# Designing an antibody Fv against Escherichia coli large ribosomal subunit protein uL18

Target, whose residues carry no prefix: MDKKSARIRRATRARRKLQELGATRLVVHRTPRHIYAQVIAPNGSEVLVAASTVEKAIAEQLKYTGNKDAAAAVGKAVAERALEKGIKDVSFDRSGFQYHGRVQALADAAREAGLQF

Starting Fv, with heavy (H:) and light (L:) chains each numbered sequentially: VH: EVQLVQSGAEVKKPGESLKISCKGSGYTFTDYGIGWVRQMPGKGLEWMGDIVIEKDKAYYSEKFKVQVTISADKSISTAYLQWSSLKASDTAMYYCARINTIDDLYLDYWGQGTLVTVSS VL: DIVMTQTPLSLSVTPGQPASISCRSSQSLKRKYGKDRLHWYLQKPGQSPQLLIYEVSNRFEGVPDRFSGSGSGTDFTLKISRVEAEDVGVYYCMQLKQLPYTFGQGTKVEIK

Modelled complex:
């Protein structure tokens, strides 16, 4: 089983539990070049807000779009956008990625910007 | 296996132009940066600048900003360092190094170096 | 510019004995998000530099566990628990926290 398949299985199990609890989810995904974050509605797949390093406004502020600085920028942006829509409380869904490095930097920046999880 | 292979040694006269190369292999070239480091004879290491390959955008130390140009050709996985007019004080060893960008920033793999000698 | 100052500049070590190299930055290398961007390189005689330690304390692939790094903020240390003949060369610390990126002056390690 490759790393991508193992990650997908872990993410599927965690996602089922969060959906059963009816939580608004902050979902994170990363690739070598980019970091993505979405806030997804309870019990559904509707994206309420999103931010990523593929966005020109975010990418222009960054020398590299796949590092911890980039992850922090995405975390701040998605949190600000969520708060503008009145979304303050979320459950963090790291999509099976480990909680360190870029994923942690994103989460820390989102919390500092006011998102609660 | 990640490798950075630089062009061969150069002997030049003041005022001549020069373009040296650094070819990357064994990895996805556009996922990383390439930095250039100068080592003058008997001296330490000095960062000159780097290029973010994906963006095709170079960043320079202020000391070198008007003296050299850093560029890349994605199609052949090659970065370049070039001078329009060499000076005797440009005599040095020049290294390229890959900038790891996936977790955080550090120079992980280095080329073998290109010795540039500029003398009358 | 962040000035990186290494001490000592030269070190002569009996084989099997420990060695310690200090690196001090003129400004804090702490980051709001992430570890200090302080790295250590070794340039063996006649060779290109090679990465030893990244982000203060992480050994790069293939680096023996006799090498360790520590510190934070402005003060960093590289330790070699037992110096071997293959460890001779010049050791550099480098910061990548902010442009321009800068190296220390280097510490030459020799066997006596």
């Amino acid at each position: 089983m490759d790393k991508k398949s193992a990650r997908i299985r872990r993410a599927t199990r965690a996602r089922r539990k969060l959906q059963e609890l009816g939580a608004t989810r902050l979902v994170v995904h990363r690739t070598p070049r980019h970091i993505y974050a979405q806030v997804i509605a309870p019990n559904g797949s509707e994206v309420l807000v999103a931010a990523s390093t593929v966005e020109k406004a975010i990418a222009e502020q960054l020398k590299y779009t796949g590092n911890k600085d980039a992850a922090a920028a995405v975390g701040k942006a998605v949190a600000e956008r969520a708060l503008e829509k009145g979304i303050k409380d979320v459950s963090f869904d790291r999509s099976g990625f480990q909680y360190h490095g870029r994923v942690q930097a994103l989460a820390d920046a989102a919390r500092e910007a006011g998102l609660q999880f | 296996e990640v490798q950075l292979v630089q062009s061969g040694a150069e002997v030049k006269k003041p005022g001549e132009s020069l373009k040296i190369s650094c070819k990357g292999s064994g990895y996805t070239f556009t996922d990383y940066g390439i930095g250039w480091v100068r080592q003058m004879p008997g001296k330490g290491l000095e960062w000159m600048g780097d290029i973010v390959i994906e963006k095709d955008k170079a960043y320079y130390s202020e000391k070198f900003k008007v003296q050299v140009t850093i560029s890349a050709d994605k199609s052949i996985s090659t970065a370049y360092l070039q001078w329009s007019s060499l000076k005797a004080s440009d005599t040095a060893m020049y290294y390229c190094a890959r900038i790891n960008t996936i977790d955080d920033l550090y120079l992980d793999y280095w080329g073998q170096g290109t010795l540039v000698t500029v003398s009358s | 510019d962040i000035v990186m100052t290494q001490t000592p500049l030269s070190l002569s070590v009996t084989p099997g004995q420990p060695a310690s190299i200090s690196c001090r930055s003129s400004q804090s290398l702490k980051r709001k998000y992430g570890k200090d961007r302080l790295h250590w390189y070794l340039q063996k005689p006649g060779q290109s530099p090679q990465l030893l330690i990244y982000e203060v304390s992480n050994r790069f692939e293939g680096v023996p566990d006799r090498f360790s790094g520590s510190g934070s903020g402005t003060d960093f240390t590289l330790k070699i628990s037992r110096v071997e003949a293959e460890d001779v060369g010049v050791y550099y610390c480098m910061q990548l926290k902010q442009l321009p990126y800068t190296f220390g002056q280097g510490t030459k390690v020799e066997i006596k």

All structures and binding changes here were predicted by a computational model rather than measured.

## Variant 1

Per the model, binding after H:T30I and H:E54D moved slightly upward. H:T30 had only grazed R33, whereas isoleucine packed against it. The shorter H:D54 still lay against R33 but lost the salt bridge. Nonpolar contact with the arginine's hydrocarbon stem may have outweighed that loss. This variant became the working design.

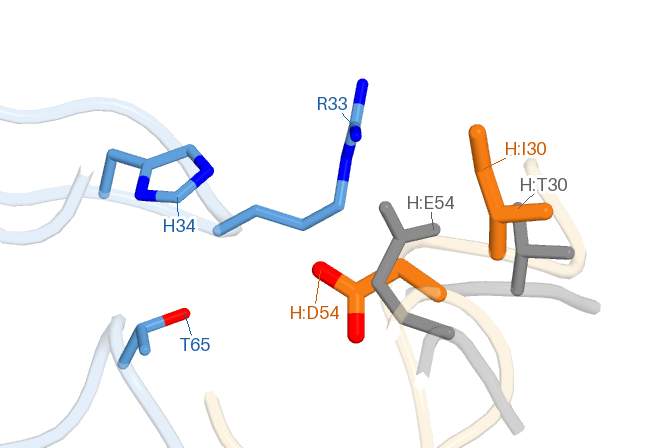
H:E54D and H:T30I near R33, H34 and T65, with old side chains gray, new ones orange and target residues blue. Here and below, any dashes link polar atoms that lie close in one sampled model; the description keeps to bonds found in a majority of the models.

## Variant 2

The combination of H:T101H, L:K32H and L:K35G gave a slight loss in predicted affinity. H:H101 still packed against Y64, and light position 35 remained marginal. L:H32 traded a salt bridge with E112 for a hydrogen bond and packing, while L:R31 came close to the like-charged K68. These electrostatic costs perhaps outweighed a restored bridge from H:D54 to R33. The mutations were dropped.

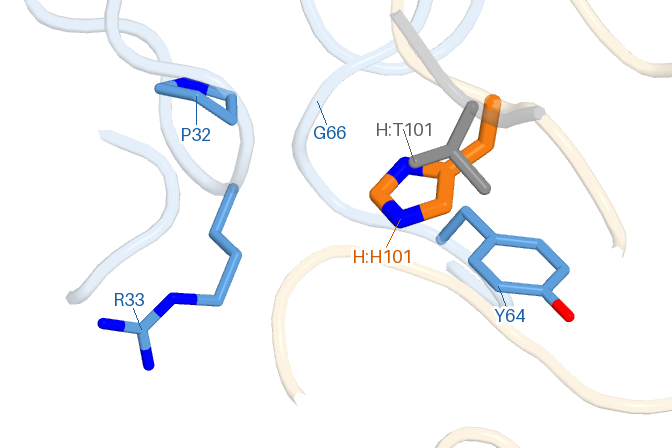
H:T101H near P32, R33, Y64 and G66.

## Variant 3

Here H:K55R, L:K35E and L:L99D were examined, and modelled binding was enhanced. L:D99 replaced a leucine that scarcely reached K63 with a carboxylate that formed a salt bridge to it. H:R55 kept lysine's hydrogen bonds to the backbone of A59 and L62 and also reached that of K63. L:E35 made no lasting contact, and H:D54 regained its bridge to R33. Fuller engagement of K63 plausibly helped. All three mutations entered the working design.

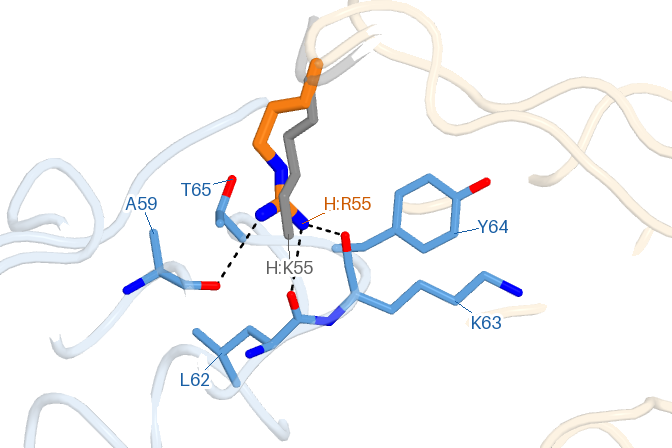
H:K55R near A59, L62 and K63.

## Variant 4

H:G33A, H:L107I and L:K97H were predicted to make the binder superior to the working design. Their own contacts did not explain this: H:A33 only brushed Y64, as glycine had, and the others still had no stable partner.

Elsewhere, H:T101 and H:D103 gained backbone-to-backbone hydrogen bonds with N67 and G66, respectively, and H:D103 bonded to the R102 backbone, although L:E55 lost its bridge to K68. The mutations may have indirectly repositioned CDR-H3, the third heavy-chain binding loop. All three were carried forward.

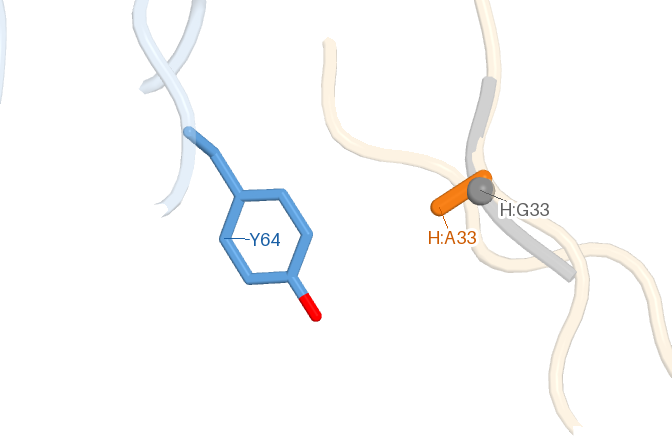
H:G33A beside Y64.

## Variant 5

Computed binding after H:D54E, H:R55K and L:Y33G moved neither appreciably up nor down. The longer H:E54 kept the R33 bridge and added packing and a hydrogen bond with H34, while H:K55 preserved arginine's backbone bonds. L:G33 gave up tyrosine's packing against A72, D108 and A109 and its hydrogen bond to E112. Either gains offset losses, or the tyrosine mattered less than its contacts suggested. The working design was unchanged.

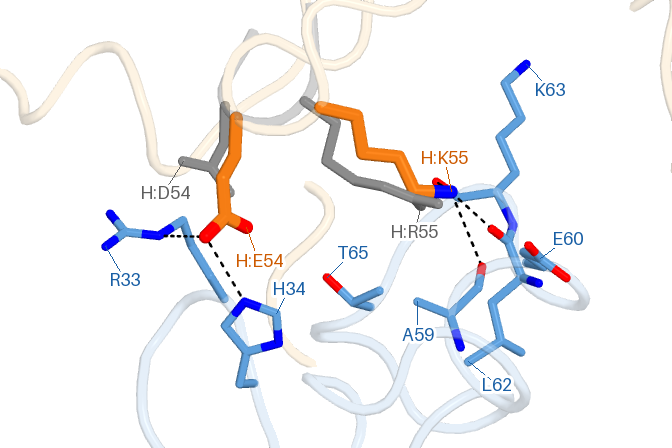
H:R55K and H:D54E near R33, H34, A59, L62 and K63.

## Variant 6

Pairing H:D50S with H:D103Y brought a large loss in predicted affinity. H:S50 lost the salt bridge to K63 and the hydrogen bond to Y64. H:Y103 kept its backbone bond to K68 but shed aspartate's contacts with G66 and R102, including the R102 salt bridge. Taking acidic partners from this basic surface probably caused the fall, though the mutations' separate shares were unknown. Neither was kept.

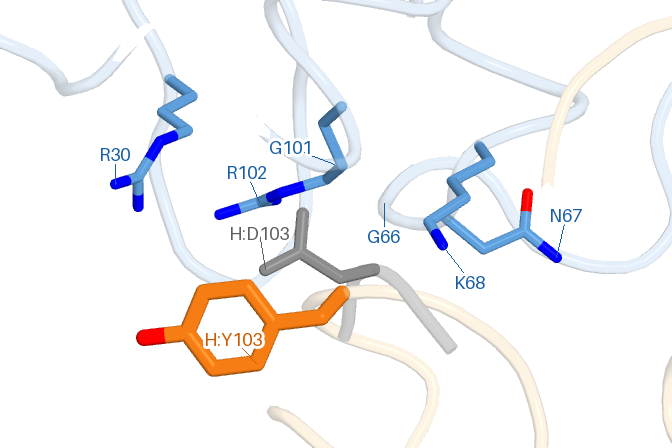
H:D103Y near G66, K68 and R102.

## Variant 7

With H:I30D and H:I102F, modelled binding was diminished. H:D30 lost isoleucine's packing against R33 without forming a salt bridge, and H:D54 lost its own bridge there. H:F102 retained P32 and also reached G66, which apparently did not compensate. A nearby opposite charge was no guarantee of an ion pair. Both mutations were discarded.

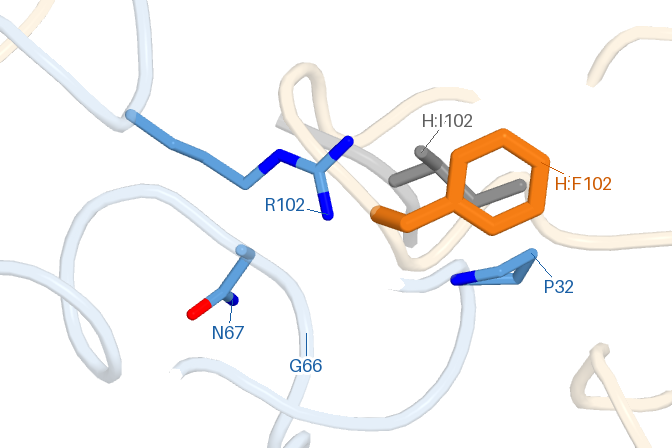
H:I102F near P32, G66, N67 and R102.

## Variant 8

H:I30D, H:D31S and H:Y59Q left the binder inferior to the working design in the prediction. H:Q59 lay against K63 as tyrosine had. However, H:D30 again gave up close contact with R33, and the small, neutral H:S31 lost both P32 packing and the R33 salt bridge. A looser hold around R33 was the likely cause, and the variant was set aside.

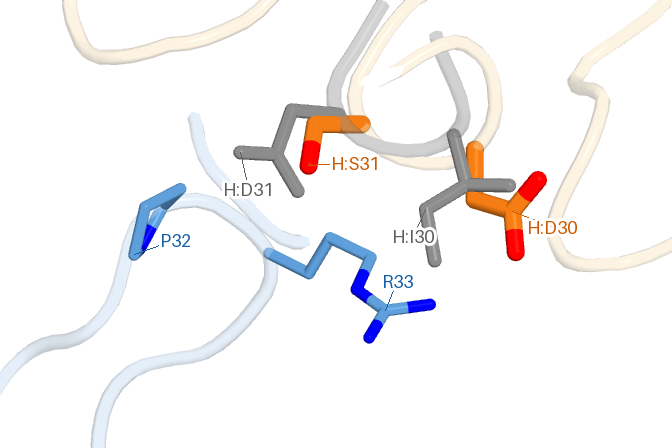
H:D31S and H:I30D beside P32 and R33.

## Variant 9

According to the model, binding after H:I30E, H:D54Q and L:Y33A moved downward. H:E30 hardly reached R33, and neutral H:Q54 exchanged its R33 bridge for a hydrogen bond to T65. L:A33 lost tyrosine's helix contacts, and L:K32 its bridge to E112. Since removing that tyrosine had been tolerated in variant 5, the losses at R33 seemed the stronger explanation. Nothing was carried forward.

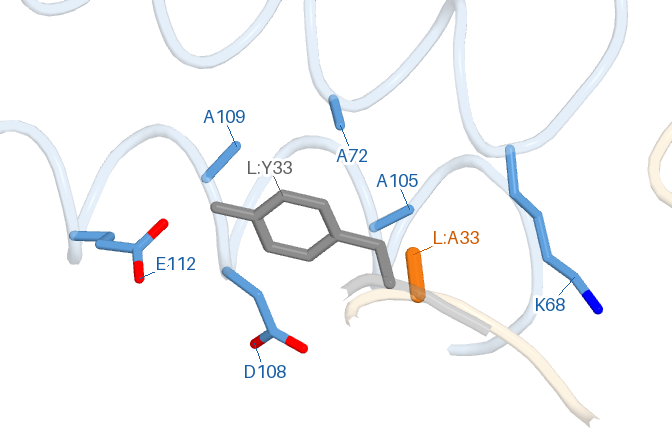
L:Y33A near A72, D108, A109 and E112.

## Variant 10

H:R55V with H:Y59W produced essentially no change in predicted affinity. Valine, which has no side-chain donor, lost arginine's hydrogen bonds to the backbone of A59, L62 and K63. Tryptophan preserved the packing against K63. Those bonds may have been dispensable, or the larger ring may have compensated. The working design stood.

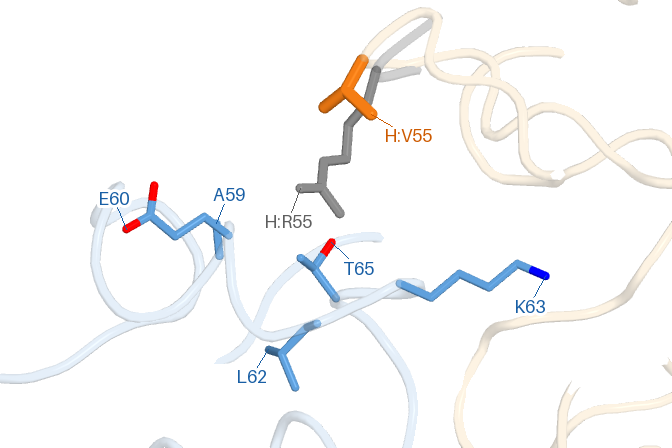
H:R55V near A59, L62 and K63.

## Variant 11

When H:D54E and H:T101V were examined, computed binding was largely unaffected. H:E54 again added contacts with H34, while H:V101 kept Y64 packing but lost the backbone bond to N67. H:D103 switched its salt bridge from R102 to K68, and L:Y33 lost its D108 packing and E112 hydrogen bond. These exchanges appeared to balance, and neither mutation was adopted.

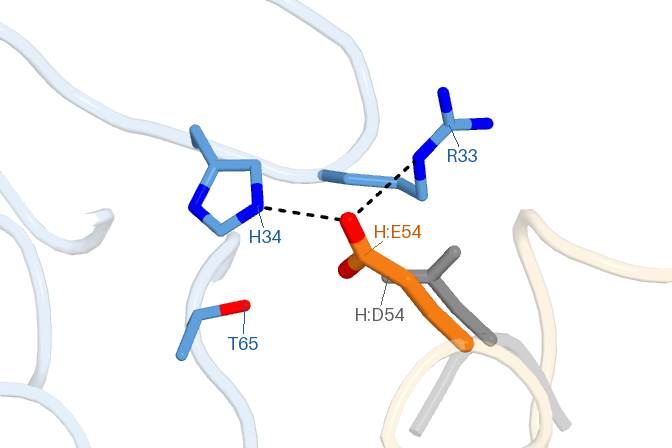
H:D54E near R33, H34 and T65.

## Variant 12

H:R55Y, H:Y59E and L:R37H were predicted to make a poorer binder than the working design. H:Y55 traded backbone hydrogen bonds for packing against T65, and H:E59 still rested against K63. The shorter, mostly neutral L:H37 lost the salt bridge to D69. Because variant 10 had tolerated losing H:R55, that bridge was the likelier cost. The mutations were dropped.

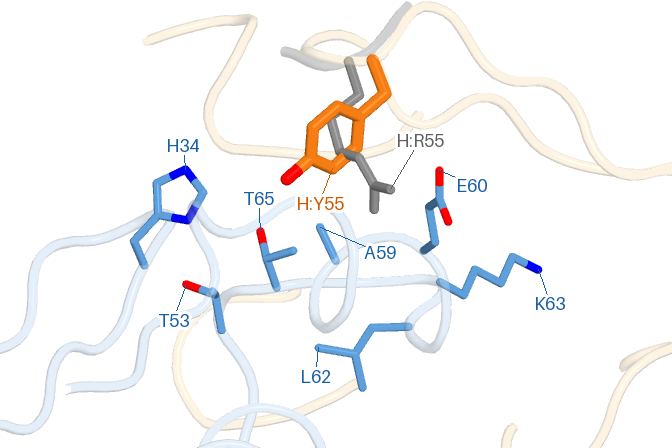
H:R55Y near A59, L62, K63 and T65.

## Variant 13

Modelled binding after H:D31K, L:Y33M and L:R37T fell sharply. H:K31 kept P32 packing but replaced an acidic partner of R33 with a like charge, and H:I30 packing and the H:D54 bridge to R33 also disappeared. L:T37 lost the D69 bridge, L:M33 kept only the D108 and A109 packing, and L:K32 lost its E112 bridge. Disrupting charge pairs on both chains probably explained the size of the fall. The variant was discarded.

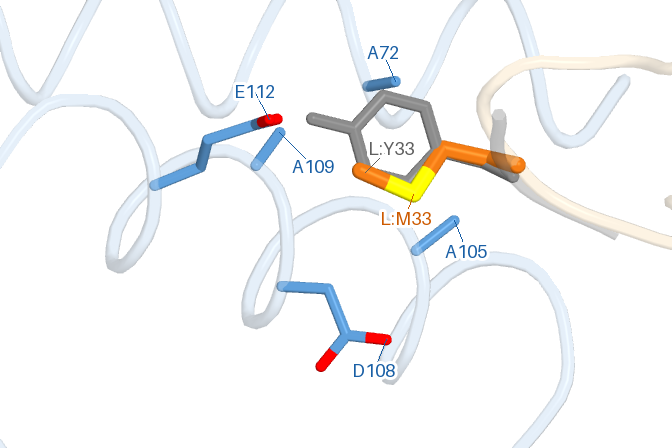
L:Y33M near A72, D108, A109 and E112.

## Variant 14

Combining H:D31S and H:I99M gave a loss in predicted affinity. Serine again surrendered P32 packing and the R33 bridge. H:M99, like isoleucine, only skimmed Y64, although H:D103 lost its hydrogen bond to the R102 backbone. Together with variants 8 and 13, this suggested that H:D31 mattered. Neither mutation was kept.

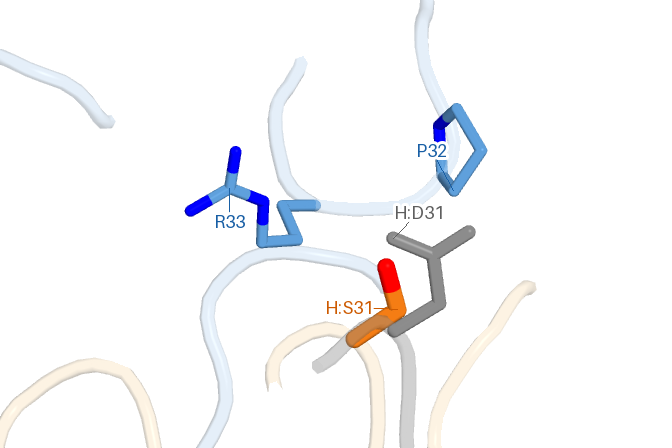
H:D31S beside P32 and R33.

## Variant 15

Here H:Y59D, H:T101L and H:D103A were examined, and computed binding was greatly diminished. H:D59 exchanged packing for a salt bridge with K63, and H:L101 kept Y64 but lost the N67 bond. H:A103 lost aspartate's whole network with G66, K68 and R102, while H:D54 disengaged from R33. As in variant 6, removing H:D103 was a likely cause. The working design remained unchanged.

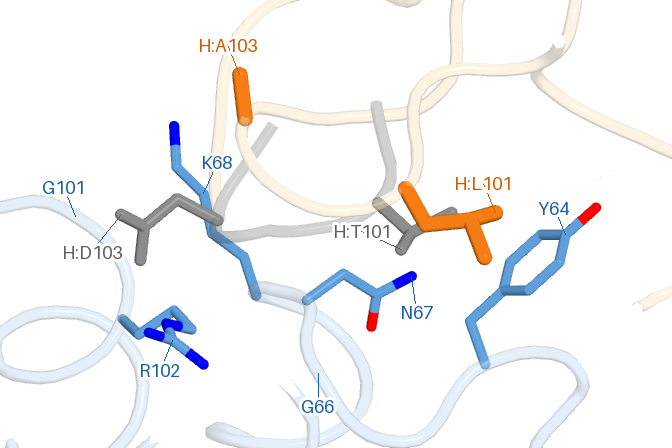
H:D103A and H:T101L near Y64, G66, N67, K68 and R102.

## The resulting design

Variant 4 was the best overall, predicted to bind far better than the start through a confidently modelled interface. It carried H:T30I, H:G33A, H:E54D, H:K55R, H:L107I, L:K35E, L:K97H and L:L99D.

Final sequence: VH: EVQLVQSGAEVKKPGESLKISCKGSGYTFIDYAIGWVRQMPGKGLEWMGDIVIDRDKAYYSEKFKVQVTISADKSISTAYLQWSSLKASDTAMYYCARINTIDDLYIDYWGQGTLVTVSS VL: DIVMTQTPLSLSVTPGQPASISCRSSQSLKRKYGEDRLHWYLQKPGQSPQLLIYEVSNRFEGVPDRFSGSGSGTDFTLKISRVEAEDVGVYYCMQLHQDPYTFGQGTKVEIK

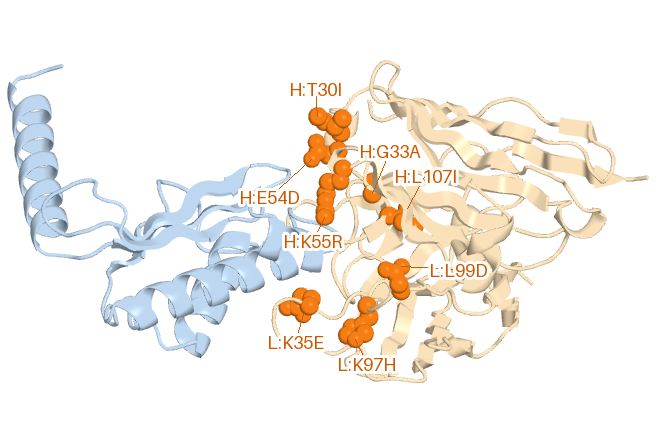
The final complex, with the target pale blue, the binder pale orange and side chains that differ from the start as orange spheres.

## What the predictions favored

The predictions favored acidic side chains facing the target's basic residues: H:D31 and either acid at heavy position 54 for R33, H:D50 and L:D99 for K63, and H:D103 for R102 and the backbone around G66. They also favored nonpolar H:I30 against R33 and positive L:R37 opposite D69. Because mutations always came in groups, these assignments remained inferences.

H:R55, H:Y59, H:T101 and L:Y33 could each be replaced in some combination without a clear predicted cost. The changes to avoid were an acid at heavy position 30, a neutral or positive residue in place of H:D31, removal of the charge at L:R37 and, especially, replacement of H:D103, with or without H:D50.